The starting design, a minibinder, lay with its second and third helices against a DUF4428 domain-containing protein, while its acidic tail trailed across the neighbouring surface.

Target sequence: MRKVYCDYCGRQAEYVDSKVIYGKSYGMMYLCRNCMAYVGVHKGTDKPLGRLANAELRCWKKRAHAVFDPLWQRGRFRGHRNAAYGWLAQKMGLPVEQTHIGMFDVAQCRKAIHIIENETRGGSSHG

Starting design: MSIIEILIFLRKFLKKAAEKGDEELFFALMDFFFYLIDTNTFNEKDEAIVQQILALINRYMAKLPFSREDYDDDDDDDDYQ

The predicted pose of the binder on its target:
Amino acid sequence: MRKVYCDYCGRQAEYVDSKVIYGKSYGMMYLCRNCMAYVGVHKGTDKPLGRLANAELRCWKKRAHAVFDPLWQRGRFRGHRNAAYGWLAQKMGLPVEQTHIGMFDVAQCRKAIHIIENETRGGSSHG
Amino acid sequence: MSIIEILIFLRKFLKKAAEKGDEELFFALMDFFFYLIDTNTFNEKDEAIVQQILALINRYMAKLPFSREDYDDDDDDDDYQ
């Protein structure tokens, strides 16, 4: 049995049907009820998609995607999601294998947002 | 040398590094490419080669074992209803 632990409290996460959170099943998840942190799994596996995320981290990941995804959907890296992550890795000073928003903590999400906004909205600074 | 000549050369060496499986060289060339696009503006002529390099990098990155499913984004989970 795969053992997955909550980064917030250290307790072992429960492997449960996601309907306990959403009222409707979207597959299995790892859930820490103490922290209300959770993460889904890769299709057809019990491998977590990333780290368990509490409400705060989930919000920051959504914000990070809001600025990042346009870069590869229609911007400089359009059609090239993996290349966009290669660029982000360089800008953040992270190894490529550690540079996916799904793997980020709050600080990394904030740094990514700052980097991306400065590269795309340099004129919006009030300095 | 002109920026387009540098880009053509860079594309050639990225291809060779990928074919040889020289990951260290590939990443060094990739980092140089990202430096170029961060520090230069490109006209319409240059944009075509820039897109070819991006496609090459994207394909290479997609094939790496450690960049695959195991840590793919999970923020699609945030859109659950």

Binder Phe34, Ile37, Leu54 and Ile57 covered a patch around target Phe77, Ala83 and Trp87. On either side, binder Asp38 paired with target Arg76 and Lys91, and binder Asn58 met the start of a target helix. All structures and effects on binding described here were computational predictions, not measurements. Each variant was built on, and compared with, the best design up to that point, called the reference.

## D74F in the tail

The D74F variant's predicted affinity stayed level with the reference. Asp74 had rested against target Leu49 and formed a salt bridge with Lys61, whereas phenylalanine only grazed target Arg81. The ion pair appeared dispensable, and the starting design was retained.

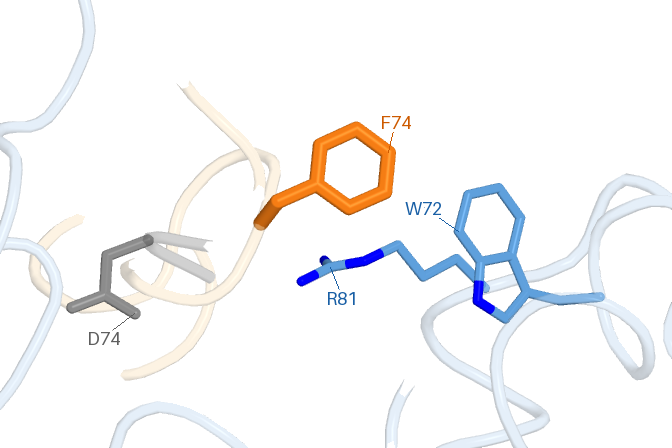
D74F and target Trp72 and Arg81, with the old binder overlaid on the new pose; old side chains are gray, new ones orange and target residues blue. Throughout, dashed lines are the polar contacts of just the one model drawn; the text goes by what most predictions agree on, which may be fewer bonds.

## D75G in the tail

The D75G variant's computed affinity was maintained. Asp75 had hydrogen-bonded to target His65, but also lay near the target's negatively charged Asp69. Glycine made no lasting contact, and the binder repositioned. Losing a bond and a repulsion together may have balanced out. The reference was unchanged.

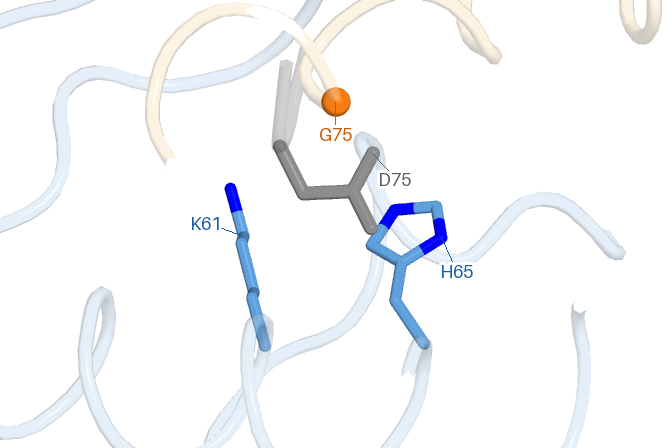
D75G with target Lys61 and His65.

## N58D in the third helix

Per the model, N58D boosted affinity. The binder moved, but aspartate kept asparagine's contacts, lying against target His80 and Asn82 and hydrogen-bonding to the backbone of Arg81, Asn82 and Ala83. The first turn of a helix exposes NH groups and a partial positive charge, which probably suited a carboxylate better than a neutral amide. N58D was carried forward.

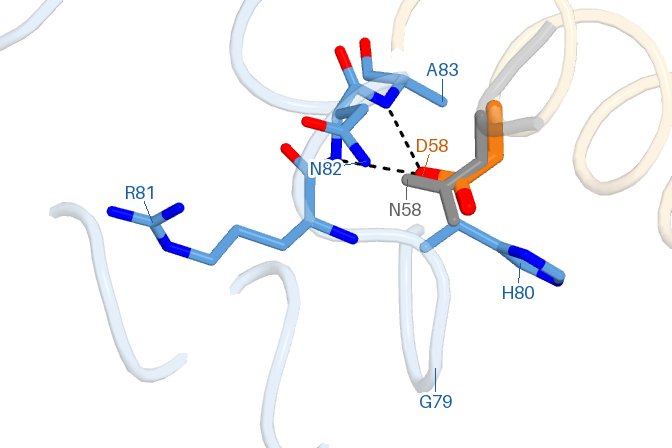
N58D with target His80, Arg81, Asn82 and Ala83.

## D58P/Y71L in the third helix and tail

The D58P/Y71L variant was predicted to perform far worse than the reference, and could not be placed reliably on the target. Proline cannot reproduce the side-chain hydrogen bonds of Asp58 and tends to distort helices. Binder Tyr71, which had touched target Leu49 and Gly50, changed too, so neither substitution could be blamed alone. Both were dropped.

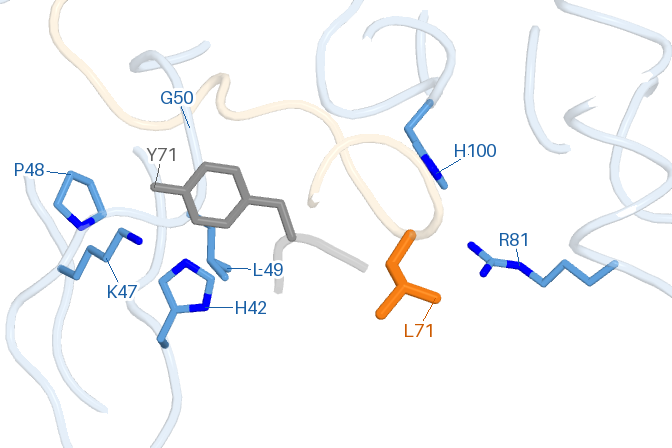
Y71L with target Leu49 and Gly50, the variant overlaid on the earlier pose.

## L54W in the third helix

The model estimated that L54W greatly diminished binding. Leu54 had fitted against target Phe77 and His80, and tryptophan also reached Ala83. However, the binder was displaced: its Phe34 left target Gly86, and its Phe27 exchanged target Val96 for Gln90. The indole was probably too bulky for this site, and leucine stayed.

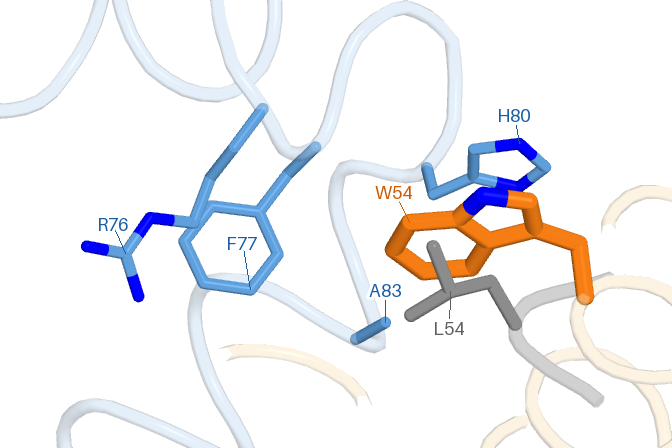
L54W with target Phe77, His80 and Ala83.

## A62N in the third helix

The A62N variant's predicted affinity sank far below the reference. Ala62 had only brushed target Asn82, and the variant yielded no trustworthy binding arrangement. So light a contact did not explain the loss, although asparagine's low helix propensity may have contributed. Alanine was kept.

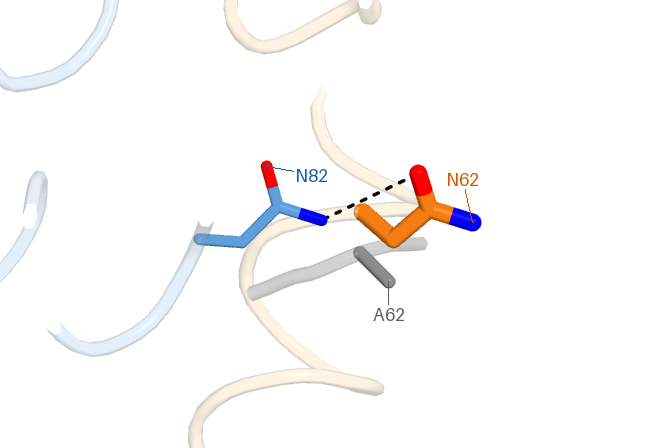
A62N with target Asn82.

## P65R in the third helix

The P65R variant's computed affinity increased. Proline had made no persistent contact. Arginine hydrogen-bonded to target Asn82 and His100 and lay against Tyr85, despite the nearby positive charge of target Arg81. As the binder resettled, its Leu64 reached target Val96, while its Phe27 and Phe66 left that residue. A long hydrogen-bond donor apparently engaged a site that proline could not, and P65R joined the reference.

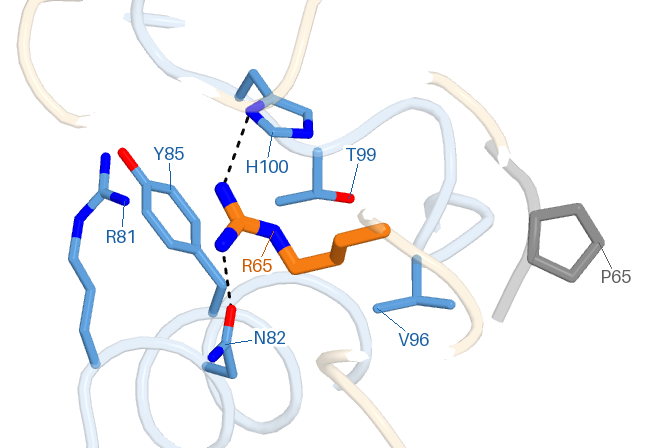
P65R with target Arg81, Asn82, Tyr85 and His100, the old binder overlaid on the new pose.

## L54Y/E69I in the third helix and tail

Per the model, L54Y/E69I sharply lowered affinity, leaving no dependable bound structure. Glu69 had held no stable contact, whereas Leu54 had sat against target Phe77 and His80. As with tryptophan, an aromatic ring may have crowded that site, although E69I could also have contributed. Neither was kept.

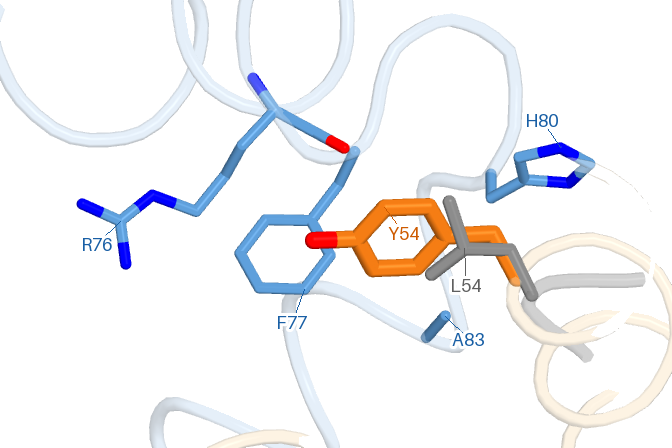
L54Y with target Phe77 and His80, the variant overlaid on the earlier pose.

## M61A in the third helix

The M61A variant was predicted to perform worse than the reference. Met61 had spanned target Asn82, Gly86 and Val96, but alanine reached only Asn82. Binder Phe27 regained target Val96, yet a methyl group probably left the surface over Gly86 underfilled. Methionine was retained.

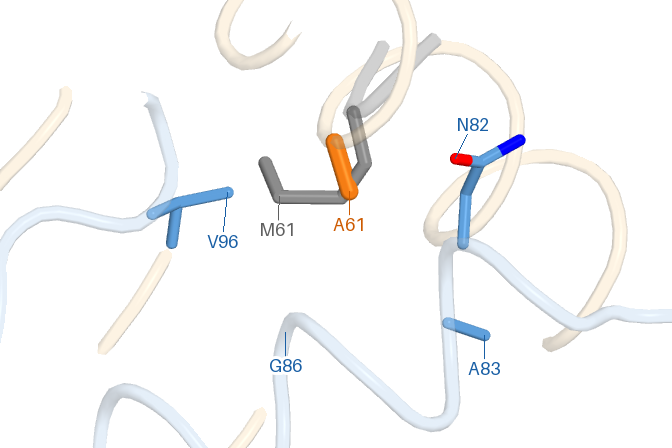
M61A with target Asn82, Gly86 and Val96.

## R65Q/D73Q in the third helix and tail

The model estimated that R65Q/D73Q diminished binding. Glutamine at position 65 merely skimmed target Asn82 and Val96, giving up arginine's hydrogen bonds and its contact with Tyr85. Position 73 lost only a faint contact with target Arg81. Removing the arginine was thus the likelier cause, though it was not tested alone. The pair was discarded.

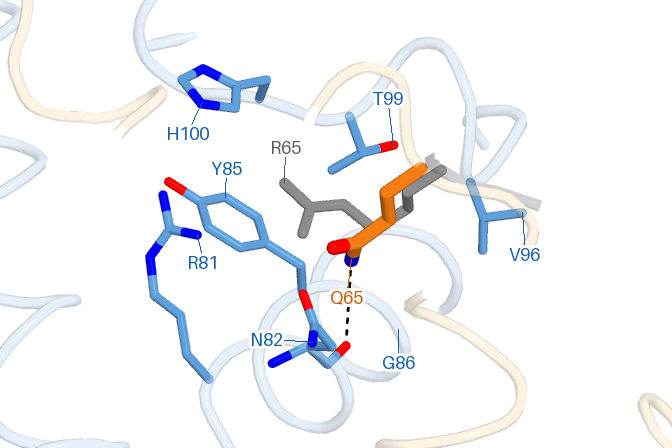
R65Q with target Asn82, Tyr85, Val96 and His100.

## D38E/Q51D in the second and third helices

The D38E/Q51D variant's predicted affinity remained level with the reference. Glu38 preserved the hydrogen bond to target Trp87 and the salt bridge to Lys91, but lost the bridge to Arg76. Asp51 bonded to target His80, as glutamine had. Most polar contacts survived, consistent with the outcome, and the reference stood.

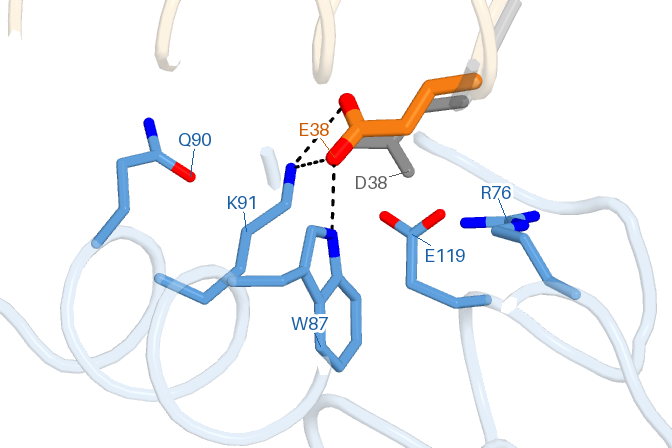
D38E with target Arg76, Trp87, Lys91 and Glu119.

## D77E/D78E in the tail

The D77E/D78E variant's computed affinity was maintained. Asp77 had grazed target His65, and the backbone of Asp78 had bonded to target Tyr22. The glutamates made only glancing contacts, with target Tyr22, Leu49 and Arg58. The tail again seemed able to rearrange at little cost. Neither substitution was adopted.

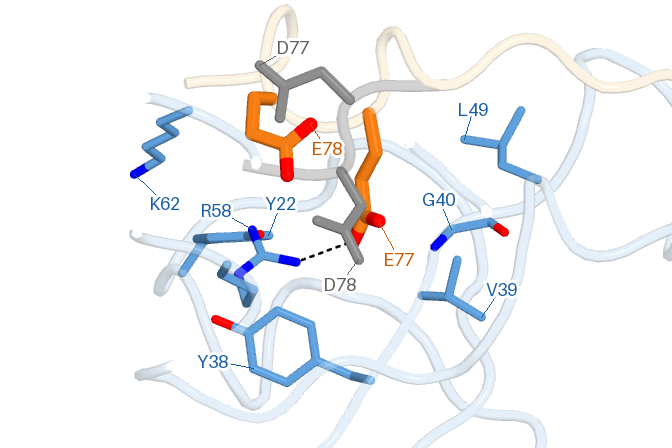
D77E/D78E with target Tyr22, Leu49 and Arg58.

## D31G in the second helix

Per the model, D31G raised affinity. Asp31 had pressed against target Gln90; glycine scarcely met it, and binder Phe34 gained contact there. Removing a charged side chain may have made room for the ring and avoided the cost of stripping water from a carboxylate. D31G was carried forward.

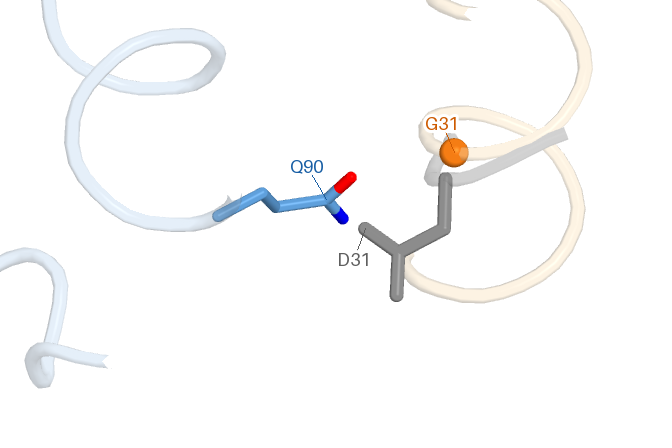
D31G with target Gln90.

## F66M/D76Y in the third helix and tail

The F66M/D76Y variant was predicted to perform on par with the reference. Methionine lost Phe66's slight contact with target Asn82, while Tyr76 brushed target Tyr26 and Leu49 in place of aspartate's contact with Gly102. Neither side chain found a close fit, and the reference was kept.

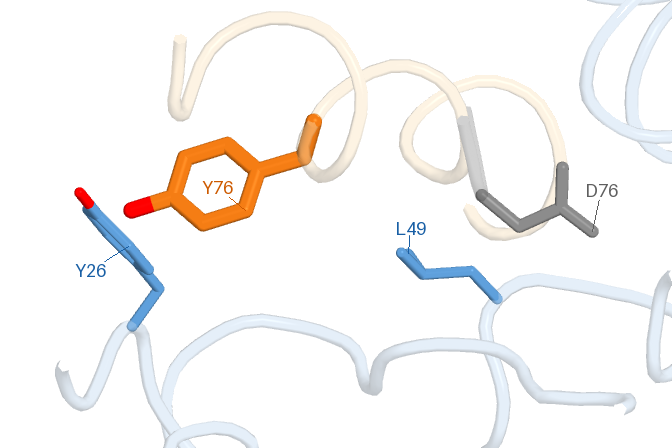
D76Y with target Tyr26 and Leu49, the old binder overlaid on the new pose.

## D38E/M61V in the second and third helices

The model estimated that D38E/M61V boosted binding. This time Glu38 held both salt bridges, to target Arg76 and Lys91, as well as the bond to Trp87. Val61 gave up target Val96 but, unlike alanine, still covered Gly86. Binder Phe27, Met30 and Ile37 gained contacts with target Val96, Gly86 and Phe77, respectively. The helices may have seated more snugly, though neither substitution could be credited alone. Both entered the reference.

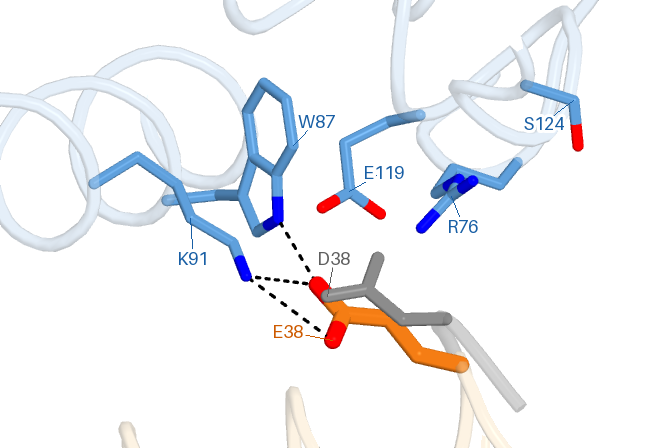
D38E with target Arg76, Trp87, Lys91 and Glu119.

## A62R in the third helix

The A62R variant's predicted affinity stayed level with the reference. Arginine lay against target Asn82, as alanine had, and found no new partner. Size alone therefore seemed not to explain the earlier result with asparagine; arginine suits helices better, though the reference had also changed. Alanine remained.

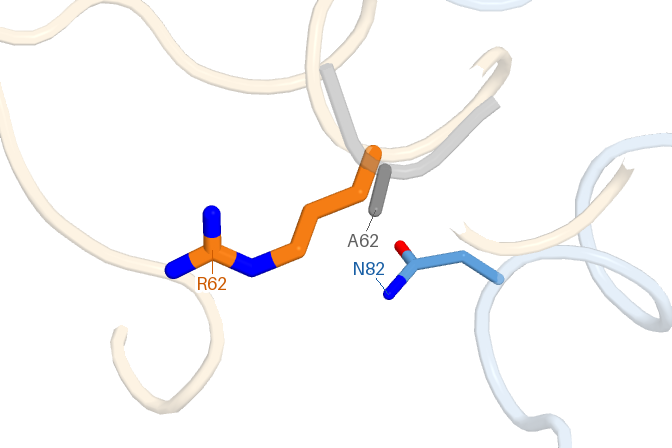
A62R with target Asn82.

## E69Q in the tail

The E69Q variant's computed affinity was maintained. The backbone of Glu69 had hydrogen-bonded to target Lys47, which glutamine only grazed. New contacts, including a salt bridge from binder Asp75 to target Arg81, may have compensated. E69Q was not adopted.

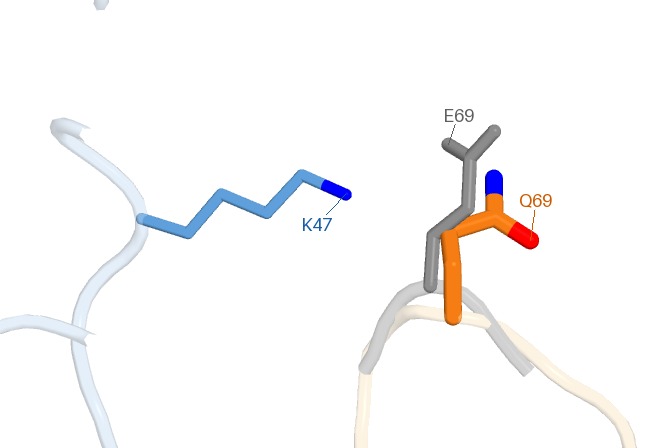
E69Q with target Lys47.

## The resulting design

The best design carried D31G/D38E/N58D/M61V/P65R. It was predicted to bind far better than the starting design, with a confidently modelled interface.

Final sequence: MSIIEILIFLRKFLKKAAEKGDEELFFALMGFFFYLIETNTFNEKDEAIVQQILALIDRYVAKLRFSREDYDDDDDDDDYQ

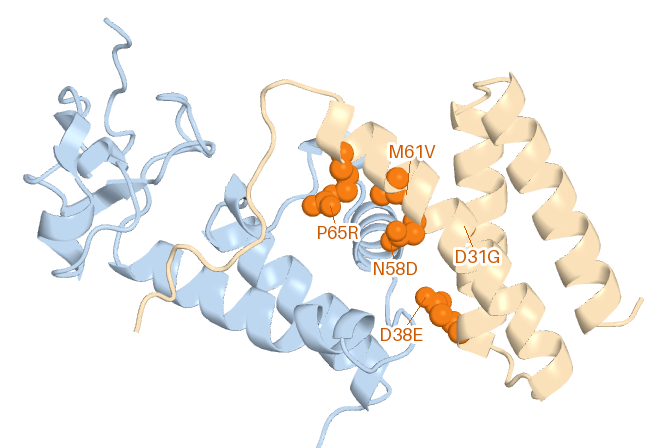
The final complex, with the target pale blue, the binder pale orange and side chains that differ from the start as orange spheres.

The predictions favored a closely fitted hydrophobic core, with binder Phe34, Ile37, Leu54 and Ile57 covering target Phe77, Ala83 and Trp87. Binder position 61 appeared to need enough nonpolar bulk to reach target Gly86, as methionine and valine did, while glycine was preferred to aspartate at position 31, beside target Gln90.

Around that core, they favored aspartate at binder position 58 to cap the target helix beginning at Arg81, and arginine at 65 to reach target Asn82, Tyr85 and His100. Every reference also kept a carboxylate at 38, facing target Arg76, Trp87 and Lys91.

The features to avoid were large aromatics at binder position 54, alanine at 61, asparagine at 62 and, on evidence from paired substitutions, proline at 58 and glutamine at 65. Changes confined to the acidic tail made little predicted difference, suggesting that recognition rested mainly on the two helices.